Designing a minibinder for a HIRAN domain-containing protein

The target is a HIRAN domain-containing protein from Piscirickettsiaceae, or possibly one domain of it.

Target sequence: MRLTLRFPIKGLYYYAADALWPHLKTGMHFKIQTEPDNSYDANAIQLFWTNRQGSALIGYIPRQLAKTLAEIYSPHDIENLDNRISYLWRQGKWQEIELQMTLDLPWHKALQSVLLSLWLRKKHQWQRFRRKKSC

Starting binder: SFFEFLGPALRAALRRLLEFMEEDERRYPRWRAENPDAEDDPYDAFSPGTREEYEEVRRAIRRALGLP

Modelled complex:
Amino acid sequence: MRLTLRFPIKGLYYYAADALWPHLKTGMHFKIQTEPDNSYDANAIQLFWTNRQGSALIGYIPRQLAKTLAEIYSPHDIENLDNRISYLWRQGKWQEIELQMTLDLPWHKALQSVLLSLWLRKKHQWQRFRRKKSC
Amino acid sequence: SFFEFLGPALRAALRRLLEFMEEDERRYPRWRAENPDAEDDPYDAFSPGTREEYEEVRRAIRRALGLP
């Protein structure tokens, strides 16, 4: 089953998104890289901004989705998945990037992934609302 | 019931989601103790202002699955 998922990128606060923000636009894609030597999560999947001079780590695919992808795709196939920025928002130090990915999944995994995607986006909307009110 | 109509695939998907939510609940207290002021984290299901909504969704999923 072919589907498009949207989900927030995790870990933006710790990496290059702040410094690179003026260069980030909807429709751009990131280089995907699996991180099997990650001591906290062997399924970790990195997202890199790239240009002609090099690359910079932006953040990670959510842990829950990374685990689901690892159950279906080889590391090489994960690194070749289509992706694009679908939404960008910033207020002060708060950064949000929503990534859109096109996947081909067995229908039962597609159902799991859709529910996970909706949950991750809903949780992220709650965090956004909370942050806006704090300011 | 509507739950029975949706069948085993939907129940399995909801149980998988519940497993992720409950794993986050187990991991979050230690992470928050180590990062008291962090605003953007992978386990931030229980940040101020989102905890009640998270718990409502978790309870709703448990009810749909016939769990206490």
């Amino acid at each position: 089953m072919r589907l498009t998922l949207r989900f927030p990128i995790k870990g933006l606060y710790y990496y290059a998104a702040d410094a690179l923000w003026p260069h980030l636009k909807t429709g751009m894609h990131f280089k995907i890289q699996t991180e099997p030597d990650n001591s906290y999560d062997a399924n970790a999947i990195q997202l890199f901004w790239t240009n002609r001079q090099g690359s910079a780590l932006i953040g990670y695919i959510p842990r829950q989705l990374a685990k689901t992808l690892a159950e279906i795709y080889s590391p090489h196939d994960i690194e070749n998945l289509d992706n694009r920025i679908s939404y960008l928002w910033r207020q002060g130090k708060w950064q949000e990037i929503e990534l859109q990915m096109t996947l081909d999944l067995p229908w039962h995994k597609a159902l799991q992934s859709v529910l996970l995607s909706l949950w991750l986006r809903k949780k992220h909307q709650w965090q956004r609302f909370r942050r806006k009110k704090s300011c | 019931s509507f739950f029975e109509f949706l069948g085993p695939a939907l129940r399995a998907a909801l149980r998988r989601l519940l497993e992720f939510m409950e794993e986050d609940e187990r991991r979050y207290p230690r992470w928050r103790a180590e990062n008291p002021d962090a605003e953007d984290d992978p386990y931030d299901a229980f940040s101020p202002g989102t905890r009640e909504e998270y718990e409502e969704v978790r309870r709703a999923i448990r009810r749909a699955l016939g769990l206490p």

Every structure here is computed, and every verdict on binding is a prediction from a modelled interface, not a measurement.

Is the A45G variant predicted to be the better binder? No, it is comparable, so the starting design remains our baseline. The binder's loop residue A45 has no steady contact, and glycine only grazes the target's K123. Nearby loop contacts are both gained and lost, which suggests that little depends on this methyl group.

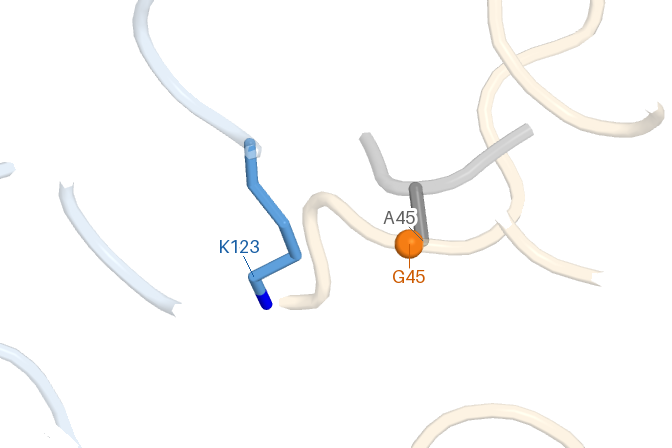
A45G beside the target's K123, with the old side chain in gray, the new in orange and target residues in blue. These views use one predicted model apiece and draw its polar contacts as dashes; a bond that most other predictions lack is treated as absent in the text.

Assume A13S/D40N is introduced. Is binding predicted to drop? Yes, and the baseline stays. In the binder's first helix, serine keeps alanine's contacts with the target's L111 and Q112 and adds a hydrogen bond to the Q112 backbone. In the loop, N40 still meets target Y13 and also reaches W94. But binder D24 loses its salt bridge to target K123, and binder P48 its backbone hydrogen bond to R130. Those losses may outweigh the gains, though we cannot blame either mutation alone.

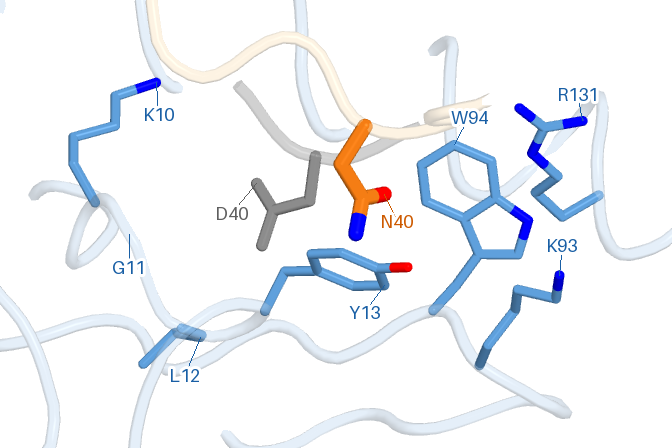
D40N, with target residues including Y13, W94 and R131.

True or false: L17I/R27Y/P48D makes a weaker predicted binder. True, much weaker, with no reliable placement on the target. In the baseline, first-helix L17 rests against the target's L116 and W119, R27 lies against its R63, and P48 bonds to its R130. Isoleucine branches close to the backbone and may fit leucine's place poorly, but any of these mutations could be responsible.

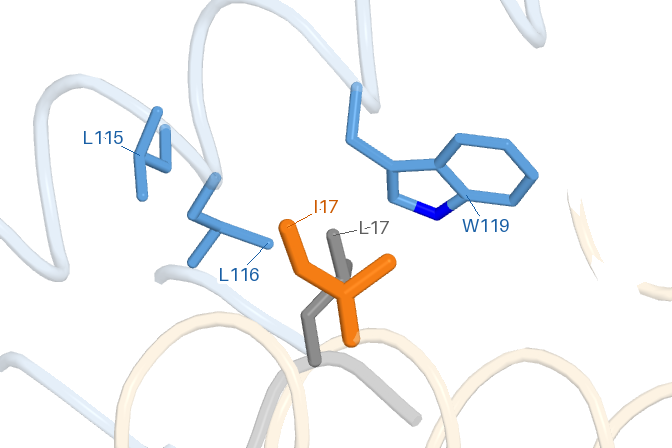
L17I near the target's L115, L116 and W119.

What is your verdict on A9L/A45G: a help, a hindrance or neither? Neither, the prediction says, and we keep the baseline. In the first helix, A9 touches the target's W107, whereas the longer leucine meets H108. G45 makes no lasting contact. Since A45G alone is also neutral, leucine seems merely to trade partners here.

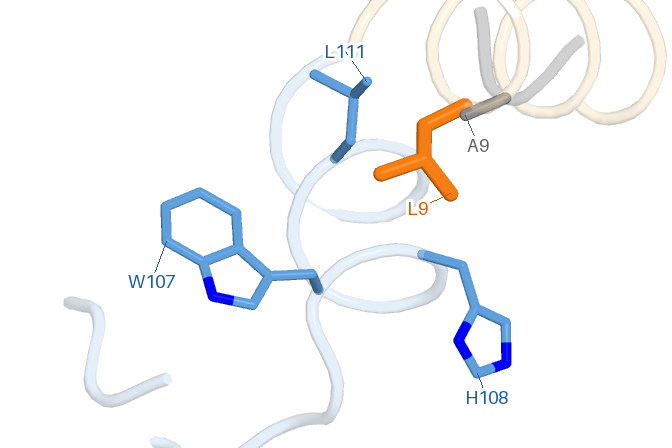
A9L near the target's W107, H108 and L111.

Is F20V predicted to bind better? No, worse. The binder's F20, in the first helix, spreads its ring across the target's Q64, K67 and L116, while the smaller valine reaches only Q64. Salt bridges from binder R16 to target E71 and from binder D24 to target R63 also disappear. In this design, the ring probably helps seat the helix.

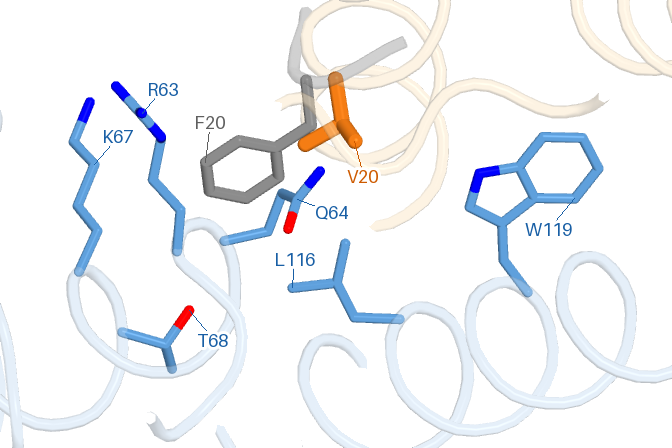
F20V among target residues including Q64, K67 and L116.

Suppose we introduce A9L/T50L/E53K. Does predicted binding drop? No, it rises, and this becomes the baseline. L9 again meets the target's H108. In the loop, T50 touches only target W126, but leucine extends to Q127 and R130 as well. K53, in the second helix, lies against W126 as glutamate did. The wider nonpolar contact of L50 is a plausible cause, although the trial does not isolate it.

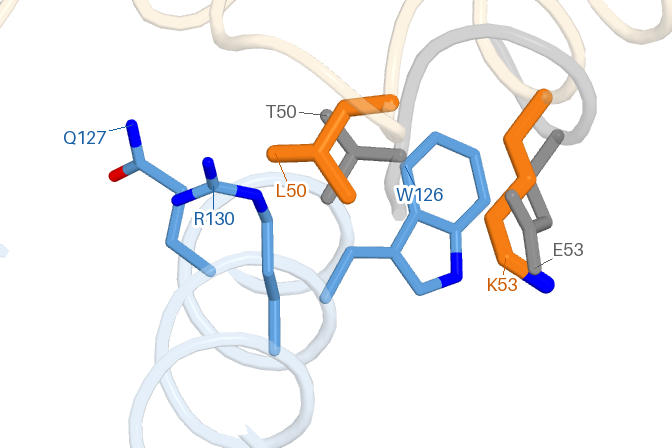
T50L and E53K beside the target's W126, Q127 and R130.

True or false: F20V/F46Y weakens predicted binding. False, it strengthens it, and both mutations carry forward. V20 again keeps only the target's Q64, and loop position 46 has no steady contact as either residue. Elsewhere, binder L6 gains target W107, L9 gains L111 and Y54 gains W126, while binder L10 loses L111. Perhaps the binder settles differently. F20V alone hurts the starting design, so its effect may depend on the surrounding mutations, or Y46 may compensate indirectly.

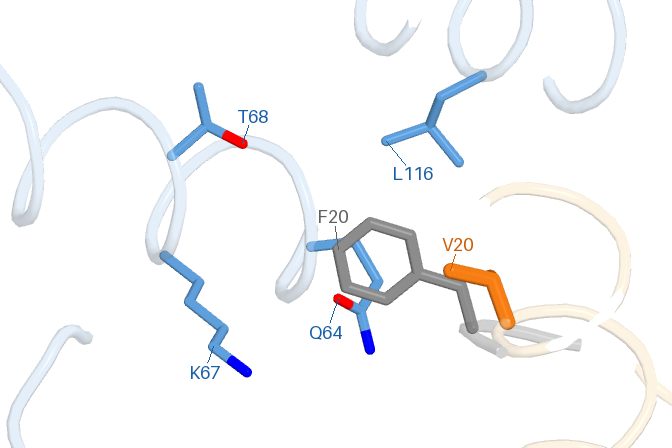
F20V near the target's Q64, K67, T68 and L116.

Would you call R27P a help, a hindrance or neither? A large hindrance, as modelled. The binder's R27 sits near the target's R63, so removing a positive charge might look attractive. But proline makes no steady contact, and binder D24 loses its salt bridge to R63. Proline cannot donate a backbone hydrogen bond and probably distorts the first helix.

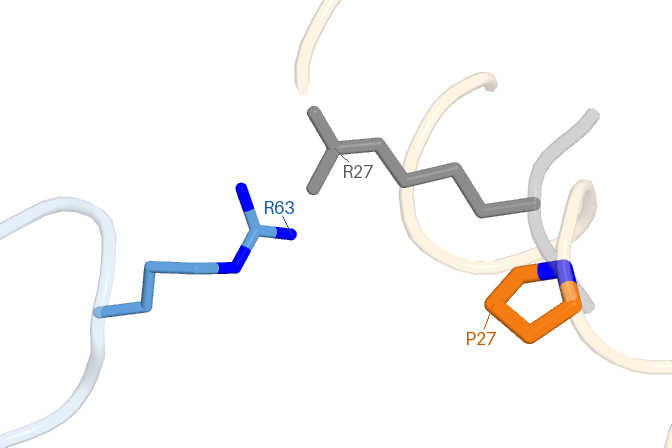
R27P beside the target's R63.

Is L17F/K53F predicted to be the better binder? No, far worse, and the model cannot place it with confidence. Baseline L17 nestles against the target's L115 and W119, and K53 against its W126. Rings might seem good partners for tryptophans, but they need room. Crowding is one possible explanation, at either position.

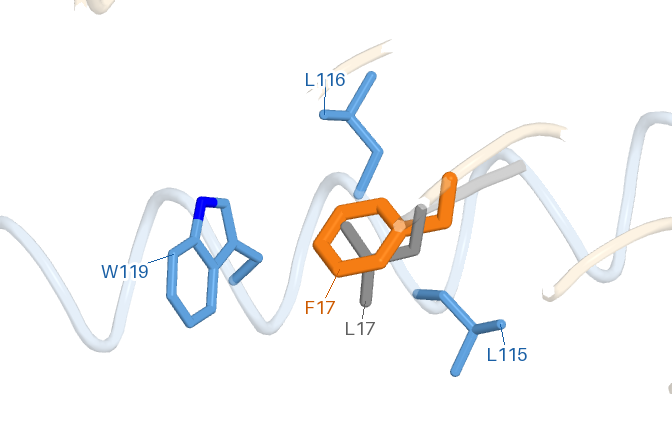
L17F near the target's L115, L116 and W119.

Assume we make M21Q. Is binding expected to drop? Yes. Both side chains, in the binder's first helix, touch the target's W119, although binder L9 now loses target L111. Glutamine is about as long as methionine but ends in a polar amide, which likely suits the tryptophan's nonpolar face less well.

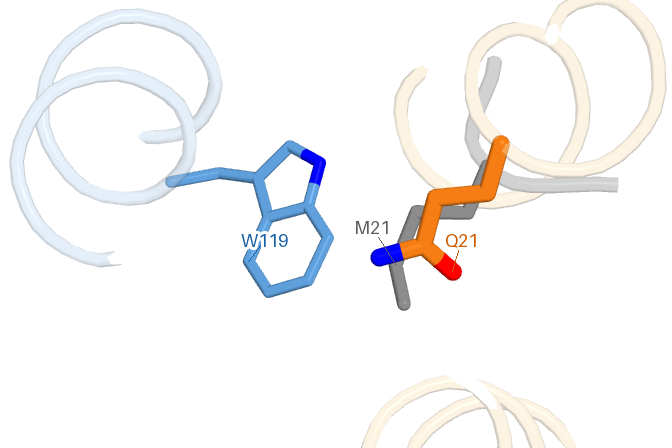
M21Q beside the target's W119.

True or false: D24E/L50A/K53Q gives weaker predicted binding. True, by a wide margin, and no dependable bound arrangement emerges. Glutamate lengthens the binder side chain that pairs with the target's R63. Alanine removes most of the leucine covering target W126, Q127 and R130, and glutamine replaces the lysine against W126. The lost cover may matter, but the effects cannot be separated.

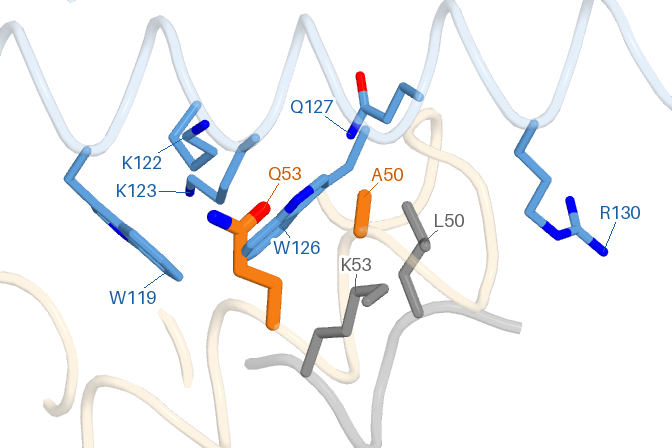
L50A and K53Q, laid onto the earlier design's pose, near target residues including W126, Q127 and R130.

And your verdict on F5L/K53N/Y54R? A severe predicted hindrance, again without a trustworthy pose. Baseline F5, early in the first helix, meets the target's W107. In the second helix, K53 touches target W126, and Y54 spans W119, K123 and W126. The variant gives up aromatic rings beside tryptophans and may put a positive charge near K123, any of which could contribute.

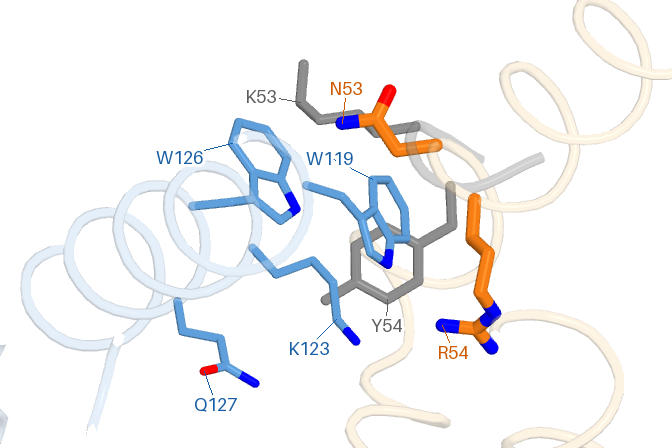
Y54R and K53N near the target's W119, K123, W126 and Q127.

Is Y54E predicted to be an improvement? No, it is worse. Glutamate keeps the target's W119 but loses tyrosine's contacts with K123 and W126, forming no salt bridge to that lysine. Binder L50 also loses target R130. This single mutation suggests that a broad ring serves here better than a complementary charge.

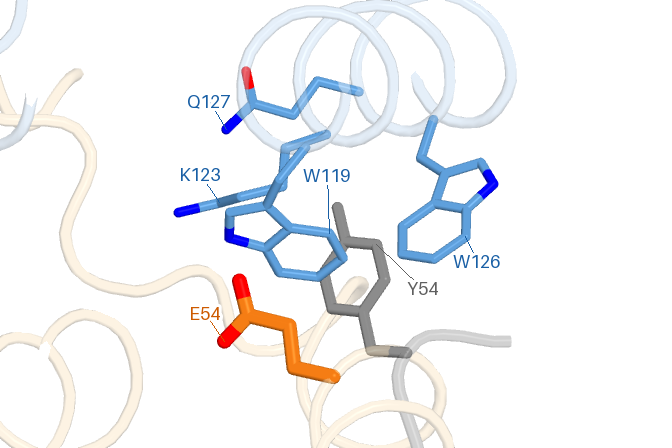
Y54E near the target's W119, K123, W126 and Q127.

Suppose A13Y/R16T/P42W is introduced. Does predicted binding fall? Yes, sharply, and where the binder sits becomes uncertain. Baseline A13 fits against the target's L111 and Q112, R16 also touches Q112, and loop residue P42 just brushes target K10. Tyrosine may be too large for alanine's place, though the shortened side chain at 16 and the bulky tryptophan are also suspects.

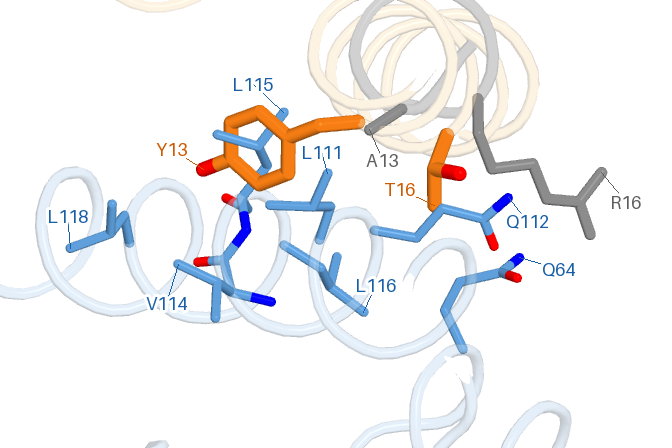
A13Y and R16T, laid onto the earlier design's pose, near target residues including L111, Q112 and L115.

True or false: R32K makes a weaker predicted binder. False, it makes a stronger one, which becomes the baseline. Neither side chain, late in the first helix, steadily touches the target, so direct contact does not explain the gain. Elsewhere, binder L9 adds target W107, D40 forms a salt bridge with R130, and P42 meets Y13, while a salt bridge from binder E39 to target K93 is lost. A shift in the loop may be involved.

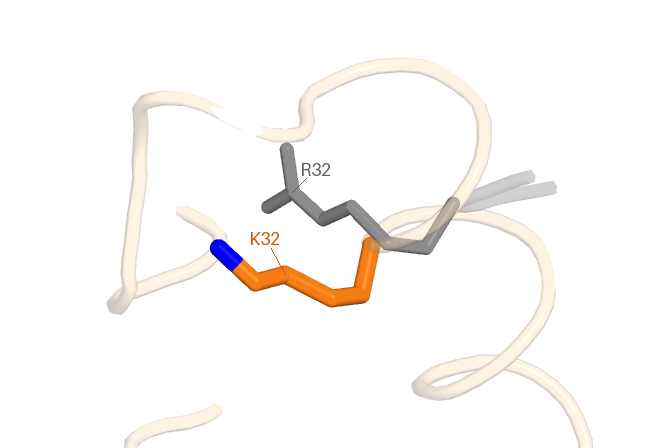
R32K, with no target residue close enough to be drawn.

Is R16Q/K53S a help, a hindrance or neither? A major hindrance, by prediction. The binder's Q16 still touches the target's Q112, and S53 still touches W126. However, loop residue D44 loses both its salt bridge to target R63 and its backbone hydrogen bond to K123. The longer, charged side chains may help hold the overall arrangement, but their own contacts do not explain the drop.

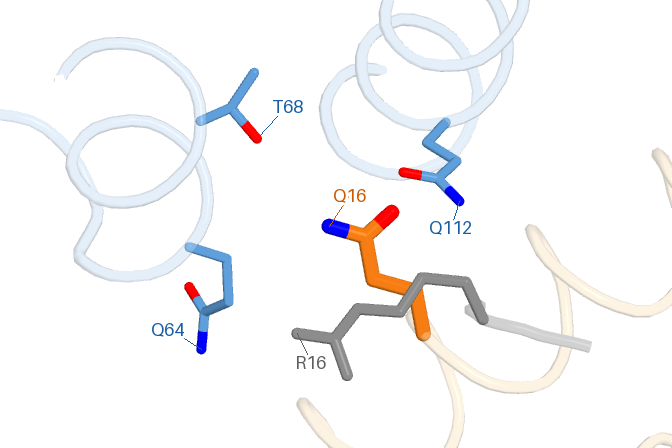
R16Q near the target's Q64, T68 and Q112.

The best design therefore carries A9L/F20V/R32K/F46Y/T50L/E53K. It has a confidently modelled interface and is predicted to bind far better than the start.

Final binder: SFFEFLGPLLRAALRRLLEVMEEDERRYPRWKAENPDAEDDPYDAYSPGLREKYEEVRRAIRRALGLP

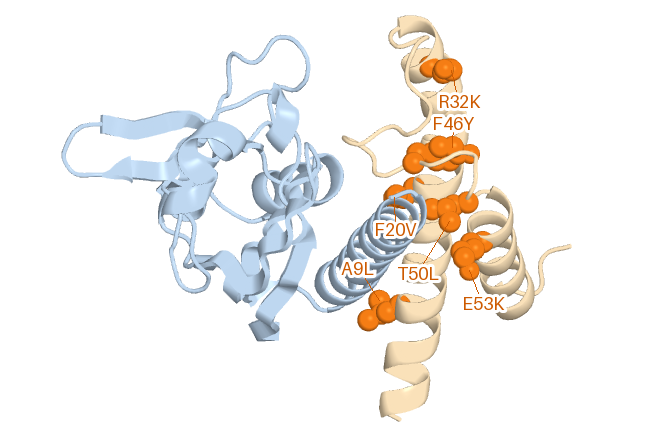
The final complex, with the target in pale blue, the binder in pale orange and side chains that differ from the start as orange spheres.

So what does this target want? The predictions favor nonpolar cover for its helical tryptophans. Binder F2, F5, L6 and L9 gather around target W107. Binder L17, M21, V57 and the aromatic Y54 meet W119, while L50, K53 and Y54 cover W126. Between these patches, the small A13 fits against target L111 and Q112, and L14 meets L115. Around them, acidic binder residues answer the target's positive charges: D24 pairs with R63 and K123, D44 with R63, and D40 with R130.

The predictions argue most clearly against proline at binder position 27, glutamine at 21 and glutamate at 54. They also favor keeping A13, R16, L17, L50 and K53, although that evidence comes from combined mutations. Valine at 20 fares well only in combination, and K32 shows that a residue away from the interface can still change predicted binding.